Scientist: We have an antibody Fv, a heavy and a light variable domain, against a DUF424 family protein from Nitrososphaerota. The target sequence, possibly one domain of the protein, is MHVEQNRQSRRLMSEEYAVRKMLYKGSLMVNICDKELLGRTLKEGELEVNISKDYFYEQLMDKEGIIALLKECSIANLVGEKTIENALRLKLASELSIRRIDNVPFLMIFKFTSGY
The antibody starts as VH: EVQLAESGGGLVQPGGSLRLSCAASGFNVRFNFMHWVRQVTGNGLEWVSTILLFGWTSYSDSVKGRFTVSRENAKNALFLQINGLRAGDTAVYYCARDNPSGPSPLDLWGRGTLVTVSS VL: DIQMTQSPSSLSASLGDRVTITCRASQTIKNYLNWYQQKPGKAPKLLIYGASRLHIGVPSRFSGSGSGTDFTLTISSLQPEDFATYYCQQDIEPATLTFGQGTRLEIK

The predicted pose of the binder on its target:
Amino acid sequence: MHVEQNRQSRRLMSEEYAVRKMLYKGSLMVNICDKELLGRTLKEGELEVNISKDYFYEQLMDKEGIIALLKECSIANLVGEKTIENALRLKLASELSIRRIDNVPFLMIFKFTSGY
Amino acid sequence: EVQLAESGGGLVQPGGSLRLSCAASGFNVRFNFMHWVRQVTGNGLEWVSTILLFGWTSYSDSVKGRFTVSRENAKNALFLQINGLRAGDTAVYYCARDNPSGPSPLDLWGRGTLVTVSS
Amino acid sequence: DIQMTQSPSSLSASLGDRVTITCRASQTIKNYLNWYQQKPGKAPKLLIYGASRLHIGVPSRFSGSGSGTDFTLTISSLQPEDFATYYCQQDIEPATLTFGQGTRLEIK
């Protein structure tokens, strides 16, 4: 009982990323954000972005898990500093492609290896 | 019934501004990639702008810095703010849907709204 | 930027003719090529997606082929409603689209 609760707590603390996998025209698309951003609504001028569980939460994952997904996917939608740093370190995109809304960074990655 | 309807076009002087609207019915714009495409009378189609599921936007080089696409989920509508208008911006402006869950791209278009930039 | 070039720019044909329109991309777009039909005063209508897949409700006389840089739209037997302008369009990246300049198909 106590050991199981402690393992669950440590897993949740080490799992810093919210993840949802989707298909886009038959190709793997991943939506990943820093877990602390879940549920926030961001506004900047005319833009409104809702970092909702519907888009970003199927499960929580650790860094190793999202790196595997970033290598596998055809499309990635990334929100948050920690999430995006992983994609930059993998050289999947340039810092010039990052956009900020309410000081939260967003990055979308398309790979040319997928097809219908 | 699933449809798109553009509005907000009109006659405007060079340097002026308009706000185009695209109202959706029968589906949620929130769950779709949405595009603006324009067409000068008698000419071809030109992609203008895209907004994706999370408010991520992109623009053609010809409109960057002047046009801003946005989405209002409460109104189920897409908007295009068009500033610094030039004669070359005179066109019919279409909005179009790209449903990421479906097999087909740009399977739904509105009937368009005309923007005329007077000289 | 990926440029899309259609050929011919216009053509005349008779009812029952077989018509072929080509589209060439400036770099490989794999099979991410779509075809649209547009009649005067109307919005474009999707015909073919993924180079060769027929959109629901489109007559079987329309077909598409090709991959990489060279693509073809074929109408096997022209009907009166097929006289229109046809556009190819690439979407290898769904947030950056490019259309061909169009091919006008006229009655002879």
């Amino acid at each position: 009982m106590h050991v199981e609760q402690n393992r669950q707590s440590r897993r949740l603390m080490s799992e810093e990323y919210a993840v949802r996998k989707m298909l886009y025209k038959g190709s793997l698309m991943v939506n990943i954000c820093d877990k602390e951003l879940l549920g926030r609504t961001l506004k900047e001028g005319e833009l409104e972005v809702n970092i909702s569980k519907d888009y970003f939460y199927e499960q929580l994952m650790d860094k190793e898990g999202i790196i595997a997904l970033l290598k596998e996917c055809s499309i990635a939608n990334l929100v948050g500093e920690k999430t995006i740093e992983n994609a930059l370190r993998l050289k999947l995109a340039s810092e010039l492609s990052i956009r900020r809304i309410d000081n939260v960074p967003f990055l979308m990655i398309f790979k040319f290896t997928s097809g219908y | 019934e699933v449809q798109l309807a553009e509005s907000g076009g009109g006659l405007v002087q060079p340097g002026g501004s308009l706000r185009l609207s695209c109202a959706a019915s029968g589906f949620n714009v929130r769950f779709n990639f949405m595009h603006w495409v324009r067409q000068v009378t008698g000419n071809g189609l030109e992609w203008v702008s895209t907004i994706l599921l999370f408010g991520w936007t992109s623009y053609s080089d010809s409109v960057k810095g002047r046009f801003t696409v946005s989405r209002e989920n409460a109104k189920n509508a897409l908007f295009l703010q068009i500033n610094g208008l030039r004669a070359g911006d005179t066109a019919v402006y279409y909005c179009a849907r790209d449903n990421p869950s479906g097999p087909s791209p740009l399977d739904l278009w509105g009937r368009g709204t005309l923007v005329t930039v007077s000289s | 930027d990926i440029q899309m070039t259609q050929s011919p720019s216009s053509l005349s044909a008779s009812l029952g003719d077989r018509v072929t329109i080509t589209c060439r991309a400036s770099q490989t777009i794999k099979n991410y090529l779509n075809w649209y039909q547009q009649k005067p005063g109307k919005a474009p209508k999707l015909l073919i997606y993924g180079a060769s897949r027929l959109h629901i409700g489109v007559p079987s006389r329309f077909s598409g082929s090709g991959s990489g840089t060279d693509f073809t739209l074929t109408i096997s037997s022209l009907q009166p409603e097929d006289f229109a302008t046809y556009y190819c369009q690439q979407d290898i990246e769904p947030a950056t689209l490019t259309f061909g300049q169009g091919t006008r198909l006229e009655i002879k």
How does it sit on the target?

Colleague: Mostly through the heavy chain. In CDR-H1, F33 lies against the target's Y24, while R30 and F31 reach the target's S52 and Y55. In CDR-H2, L52 and W56 cover the target's M108, L53 and F54 rest near its Y55, and W56 and F54 also meet its F106 and F56 respectively. CDR-H3 surrounds the target's K25: D98 forms a salt bridge with it, and the backbones of N99, G102 and S104 hydrogen-bond to it. The light chain borders the target's F110, F112 and Y116. Everything here, structures and binding effects alike, is a computational prediction; no experimental measurement was used.

Scientist: Step 1 makes two heavy-chain mutations together, L52W/P100E. What were the old residues doing?

Colleague: Heavy L52 touches the target's M108, and heavy P100 touches the target's Y24, so both are nonpolar contacts. The pair is predicted to diminish binding, and the starting design stays the running best. The model gives no placement reliable enough to read new contacts from. Glutamate does put a charge where a nonpolar residue met an aromatic ring, which may hurt, but the larger tryptophan could equally be responsible. The step can't separate them.

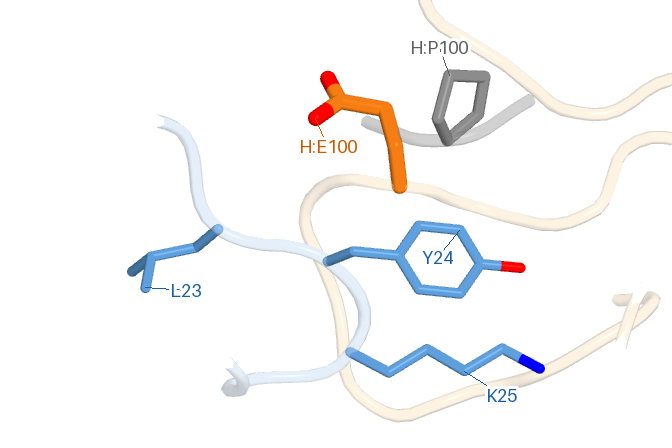
Close-up of heavy P100E near the target's L23, Y24 and K25, with the old side chain in gray, the new one in orange and the target's residues in blue. In every panel, a dashed line is a polar contact in that particular model; the description keeps to bonds found in a majority of the models.

Scientist: Step 2 takes heavy position 100 alone, with P100V. How does valine compare with proline against the target's Y24?

Colleague: This one scores above the starting design, so P100V is carried forward. V100 keeps the contact with the target's Y24 and adds a hydrogen bond between its own backbone and the backbone of the target's K25. A likely reason is that valine stays nonpolar while its backbone is freer to hydrogen-bond than proline's.

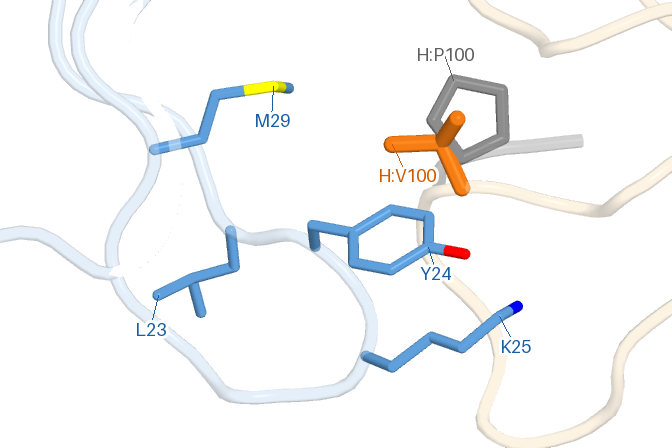
Close-up of heavy P100V with the target's L23, Y24, K25 and M29.

Scientist: Step 3 is F33W in CDR-H1. That swaps one aromatic residue for a larger one, facing the same target Y24. Does the extra size help?

Colleague: The calculation strongly disfavors it, and the running best still differs from the start only by P100V. No dependable pose comes out, so the new contacts are unknown. Both side chains are aromatic, so size is the plainer suspect: the space beside the target's Y24 may not admit tryptophan's bulk.

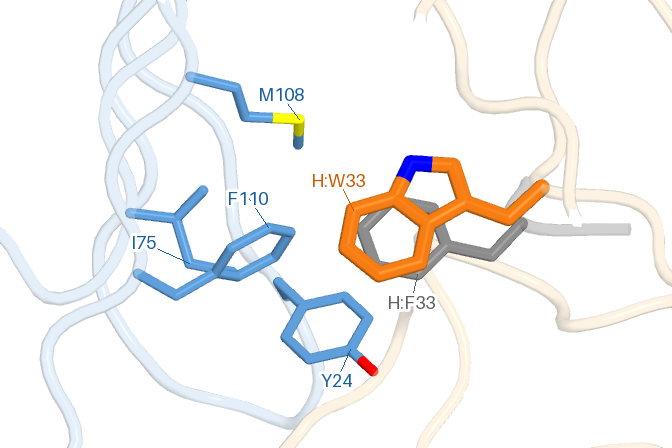
Close-up of heavy F33W with the target's Y24, I75, M108 and F110.

Scientist: Step 4 joins L53V in CDR-H2 to S104Q in CDR-H3. What is at stake at each position?

Colleague: In the running best, heavy L53 sits against the target's M22 and M29, and heavy S104 uses its backbone to hydrogen-bond to the target's K25. With both mutations in place, the modelled interface deteriorates badly, and neither is kept. The arrangement is again too uncertain to list contacts. Valine is shorter than leucine and may fill less of the space by the methionines, while glutamine is bulkier than serine. Either change, or both, could be behind the drop.

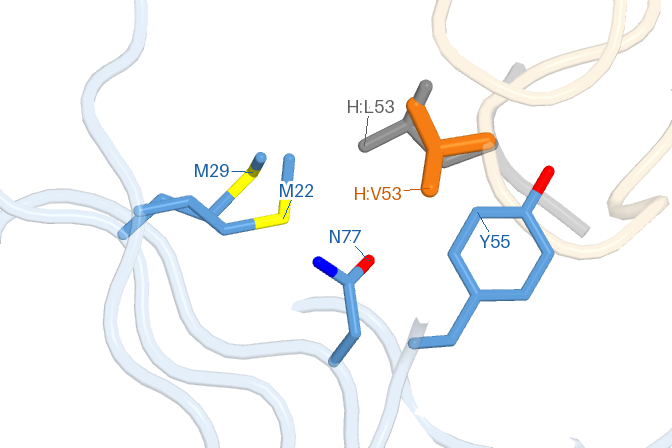
Close-up of heavy L53V with the target's M22, M29, Y55 and N77.

Scientist: Step 5 is F54G, which removes a whole side chain from CDR-H2. How much was that phenylalanine touching?

Colleague: A lot: the target's V49, Y55, F56, N77, V79 and F106. Yet the calculation favors glycine, and F54G joins P100V in the running best. G54 itself keeps only faint contact with most of those residues. Elsewhere, heavy F33 now also reaches the target's M29, and the backbone of heavy L53 hydrogen-bonds to the target's N77. Perhaps the small, flexible glycine lets its neighbors settle better, though the contacts alone don't show why that outweighs the lost surface.

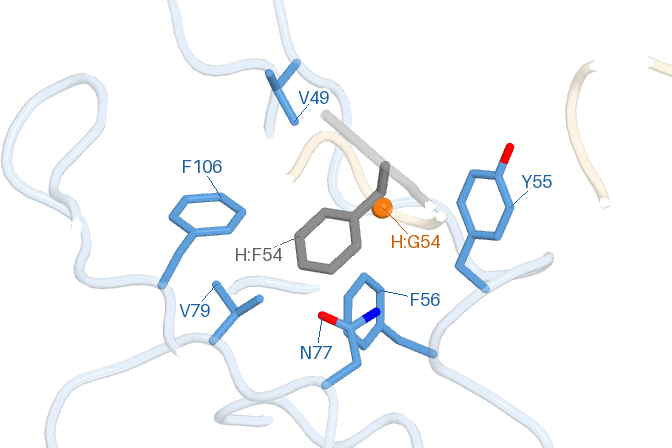
Close-up of heavy F54G with the target's V49, Y55, F56, N77, V79 and F106.

Scientist: Step 6 changes heavy P103 to lysine, P103K. Is that residue part of the contact at all?

Colleague: Only marginally; it grazes the target's K25 and Y116. The lysine version scores below the running best and is dropped. K103 grazes the same two residues, but heavy D98 loses its contact with the target's Y24, though D98 itself is unchanged. One plausible cause is charge: the mutation sets a positive side chain near the target's own positive K25.

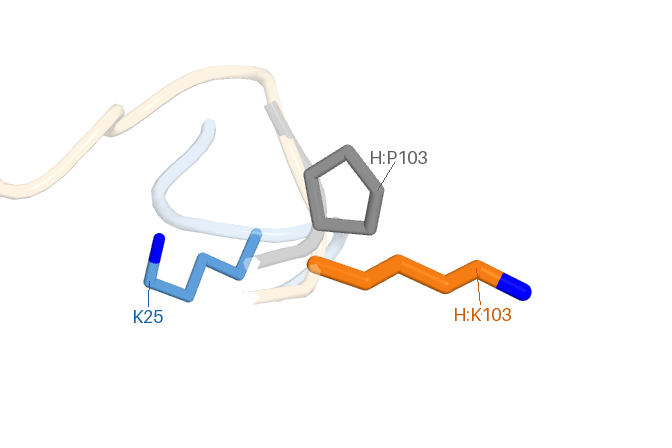
Close-up of heavy P103K with the target's K25.

Scientist: Step 7 returns to heavy position 33 with F33M. Methionine is still nonpolar, but it is flexible and has no ring. What would it have to replace?

Colleague: Contacts with the target's Y24 and M29. The mutation is predicted to diminish binding by a wide margin, so F33 stays. No trustworthy pose is available for the methionine version. Being nonpolar is evidently not enough in the model, and the aromatic ring may be what counts beside the target's Y24.

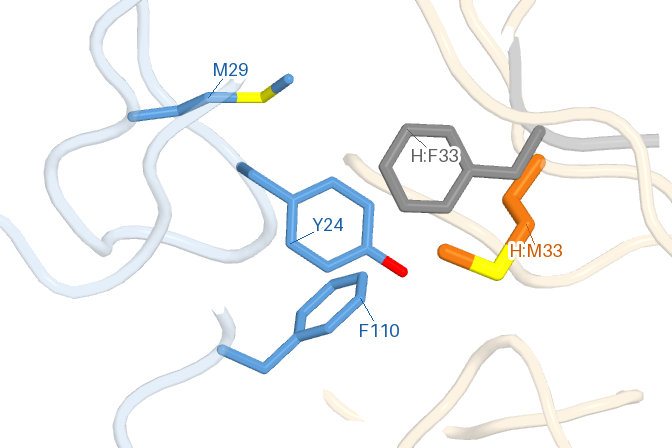
Close-up of heavy F33M with the target's Y24, M29 and F110.

Scientist: Step 8 moves to the light chain with K30Y/I92R. One mutation removes a positive charge and the other adds one. What did the pair do before?

Colleague: Both sit at the target's F112. Light K30 touches it and its side chain hydrogen-bonds to that residue's backbone; light I92 makes a nonpolar contact there. Together, the two mutations improve the modelled interface, and both are carried forward. Y30 now touches the target's T113, while R92 touches F112 and its side chain hydrogen-bonds to F112's backbone. There are losses too: light E93 leaves the target's F110 and light P94 leaves its Y24. Arginine, being long and polar, seems to take over the hydrogen bond that K30 made, but this step doesn't show how much each mutation contributes.

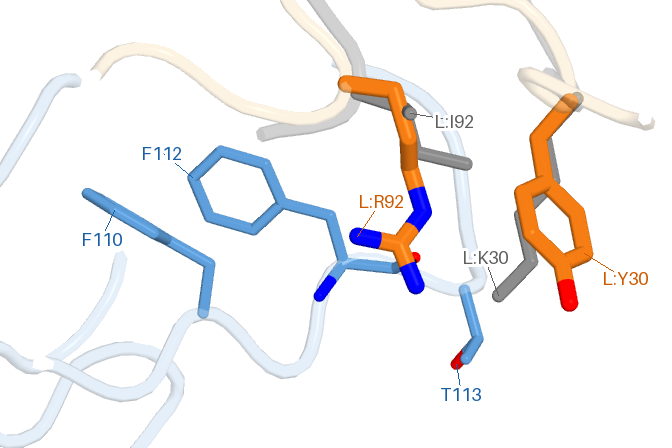
Close-up of light K30Y and I92R with the target's F110, F112 and T113.

Scientist: Step 9 is S104H on the heavy chain, this time without a partner. If S104 works through its backbone, does its side chain matter?

Colleague: It appears to. Histidine falls far below the running best, so S104 stays, even though H104 keeps the backbone hydrogen bond to the target's K25. Around it, heavy R30 gains the target's D54, heavy T68 gains its E46 and L47, and heavy L52 loses its F110. That list doesn't account for so large a drop. Histidine's greater bulk is a possible reason, but no more than that.

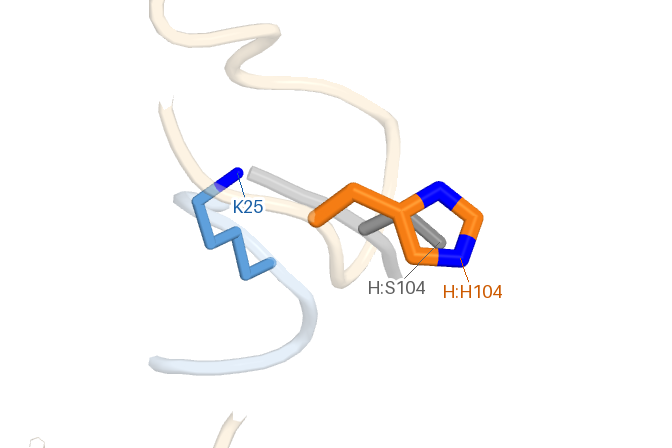
Close-up of heavy S104H with the target's K25.

Scientist: Step 10 tests light position 92 by itself, with R92L. Does the arginine earn its place there?

Colleague: Set against leucine, yes. R92 both touches the target's F112 and hydrogen-bonds to its backbone, and replacing it is predicted to diminish binding, so R92 remains. L92 still touches F112 but has no hydrogen bond, as expected of a nonpolar side chain. The surroundings shift as well: light E93 regains the target's F110 and light P94 its Y24, while P94 loses F112, light Y30 loses T113 and heavy L52 loses F110. The missing hydrogen bond is the simplest explanation.

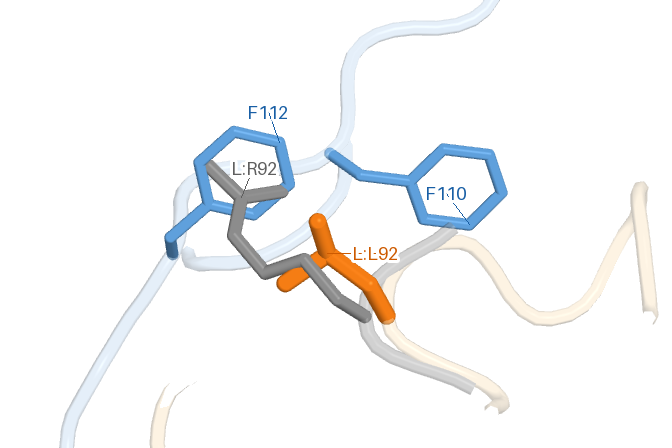
Close-up of light R92L with the target's F110 and F112.

Scientist: Step 11 pairs L52F with W56Y, both in CDR-H2. So one position gains a ring and the other trades a large ring system for a smaller one. What are they resting on?

Colleague: Heavy L52 lies against the target's M108 and F110, and heavy W56 against its R99, F106, L107 and M108. The calculation favors the pair, and both mutations enter the running best. F52 and Y56 keep all of those contacts, and the side chain of Y56 adds a hydrogen bond to the backbone of the target's S97. Heavy R30 also gains the target's D54, while light A95 loses its F110. Tyrosine keeps an aromatic ring and brings a polar hydroxyl, which fits the new bond, but F52 may share the credit.

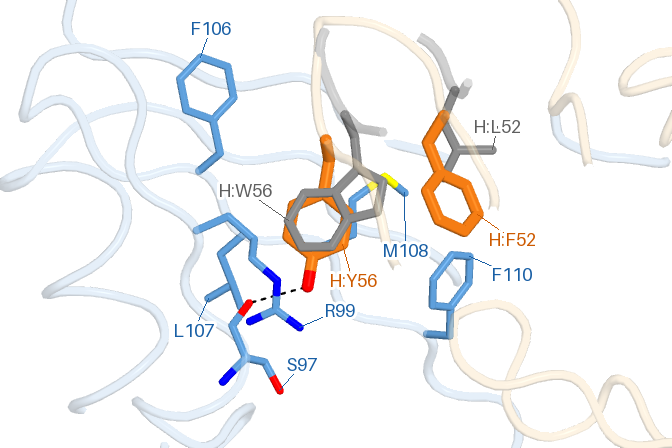
Close-up of heavy W56Y and L52F with the target's S97, R99, F106, L107, M108 and F110.

Scientist: Step 12 puts aspartate at that same heavy position, Y56D. The target's R99 is close by, so could a negative charge pay off?

Colleague: Not in the model. The mutation scores far below the running best, and Y56 is kept. D56 still touches the target's F106 and M108, but loses R99, L107 and the hydrogen bond to S97's backbone. Aspartate is small, charged and without a ring, so it probably covers this largely nonpolar patch poorly.

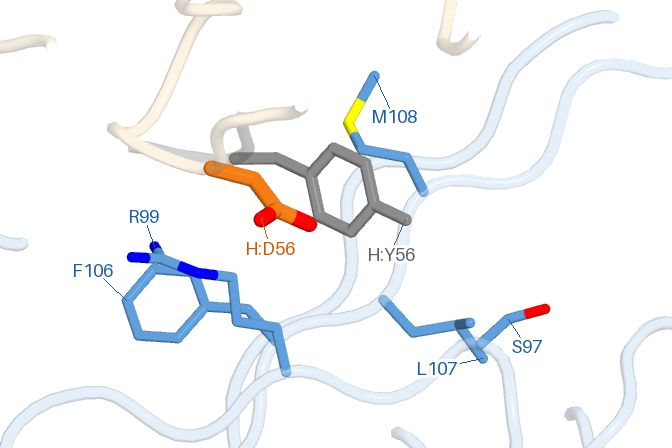
Close-up of heavy Y56D with the target's S97, R99, F106, L107 and M108.

Scientist: Step 13 is F33Q, a polar side chain facing the target's Y24 and M29. Does the model tolerate it?

Colleague: No, it is heavily disfavored, and F33 stays once more. The predicted pose is too unsure to give contacts. Glutamine is polar and has no ring, so it likely makes a poor partner for a tyrosine and a methionine.

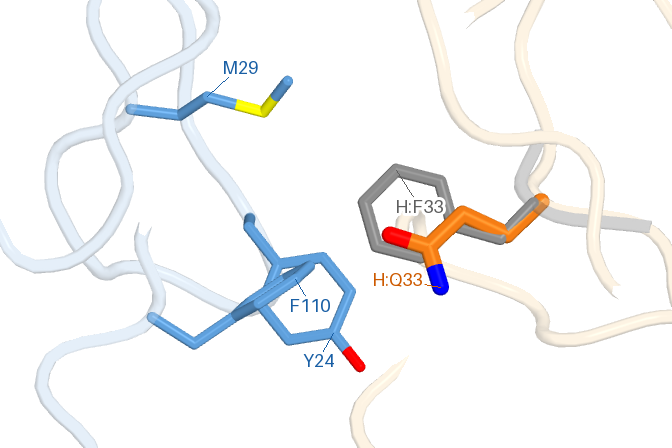
Close-up of heavy F33Q, laid onto the earlier design's pose, with the target's Y24, M29 and F110.

Scientist: Step 14 combines heavy P103E with light D91G. Glutamate is at least opposite in charge to the target's K25. What did the old residues contribute?

Colleague: Very little directly: heavy P103 brushes the target's K25, and light D91 brushes its F112. Even so, the modelled interface deteriorates severely, and both mutations are rejected. With no reliable pose, the slight contacts lost don't explain the size of the fall, and the two mutations can't be told apart. If opposite charge helps at all here, it doesn't rescue the pair.

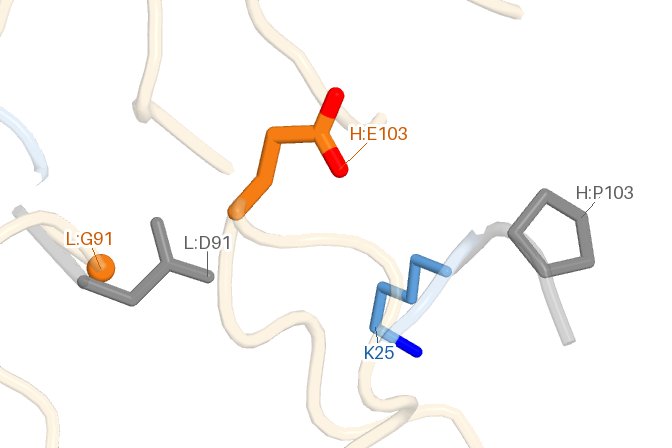
Close-up of heavy P103E, laid onto the earlier design's pose, with the target's K25.

Scientist: Which design comes out on top, then, and what does it teach about this target?

Colleague: The best is the design left after step 11, with heavy P100V/F54G/L52F/W56Y and light K30Y/I92R. It is predicted to bind far better than the start. Its sequence is VH: EVQLAESGGGLVQPGGSLRLSCAASGFNVRFNFMHWVRQVTGNGLEWVSTIFLGGYTSYSDSVKGRFTVSRENAKNALFLQINGLRAGDTAVYYCARDNVSGPSPLDLWGRGTLVTVSS VL: DIQMTQSPSSLSASLGDRVTITCRASQTIYNYLNWYQQKPGKAPKLLIYGASRLHIGVPSRFSGSGSGTDFTLTISSLQPEDFATYYCQQDREPATLTFGQGTRLEIK

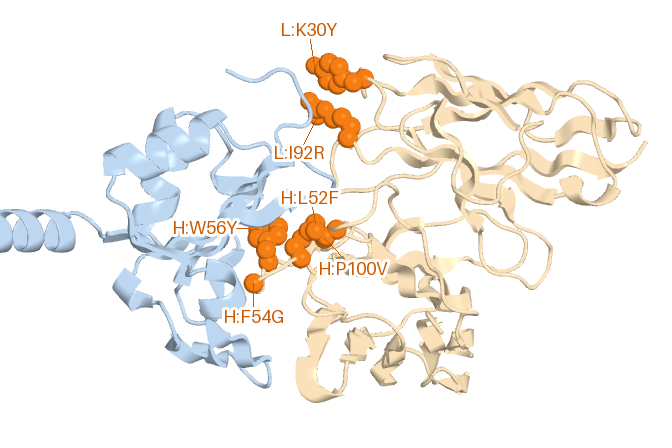
The whole final complex, with the target in pale blue, the binder in pale orange and the side chains that differ from the start as orange spheres.

Scientist: So what does this target want from a binder?

Colleague: The predictions favor nonpolar and aromatic cover over the target's Y24, M29, F106, M108 and F110, with polar contacts around the rim. Heavy F33 is the clearest case: tryptophan, methionine and glutamine all fail badly there, so keep the phenylalanine. Heavy 56 suits an aromatic residue, with tyrosine adding a hydrogen bond and aspartate failing. Heavy 52 accepts leucine or phenylalanine; tryptophan was seen only in a losing pair, so it remains in doubt.

Around the target's K25, keep heavy D98 for its salt bridge, though no mutation tests it, and a small nonpolar residue such as valine at heavy 100. Serine looks best at heavy 104, since histidine alone does badly. At heavy 54, glycine beats a large phenylalanine, a reminder that more contact is not always better.

On the light chain, a side chain at 92 that can both touch the target's F112 and hydrogen-bond to its backbone is favored, as arginine does. Tyrosine at light 30 came in with that arginine, so its own value is unproven.

Avoid lysine at heavy 103, beside the target's K25. Be wary of glutamate there, glycine at light 91 and valine at heavy 53 as well, although each of those was tried only alongside another mutation.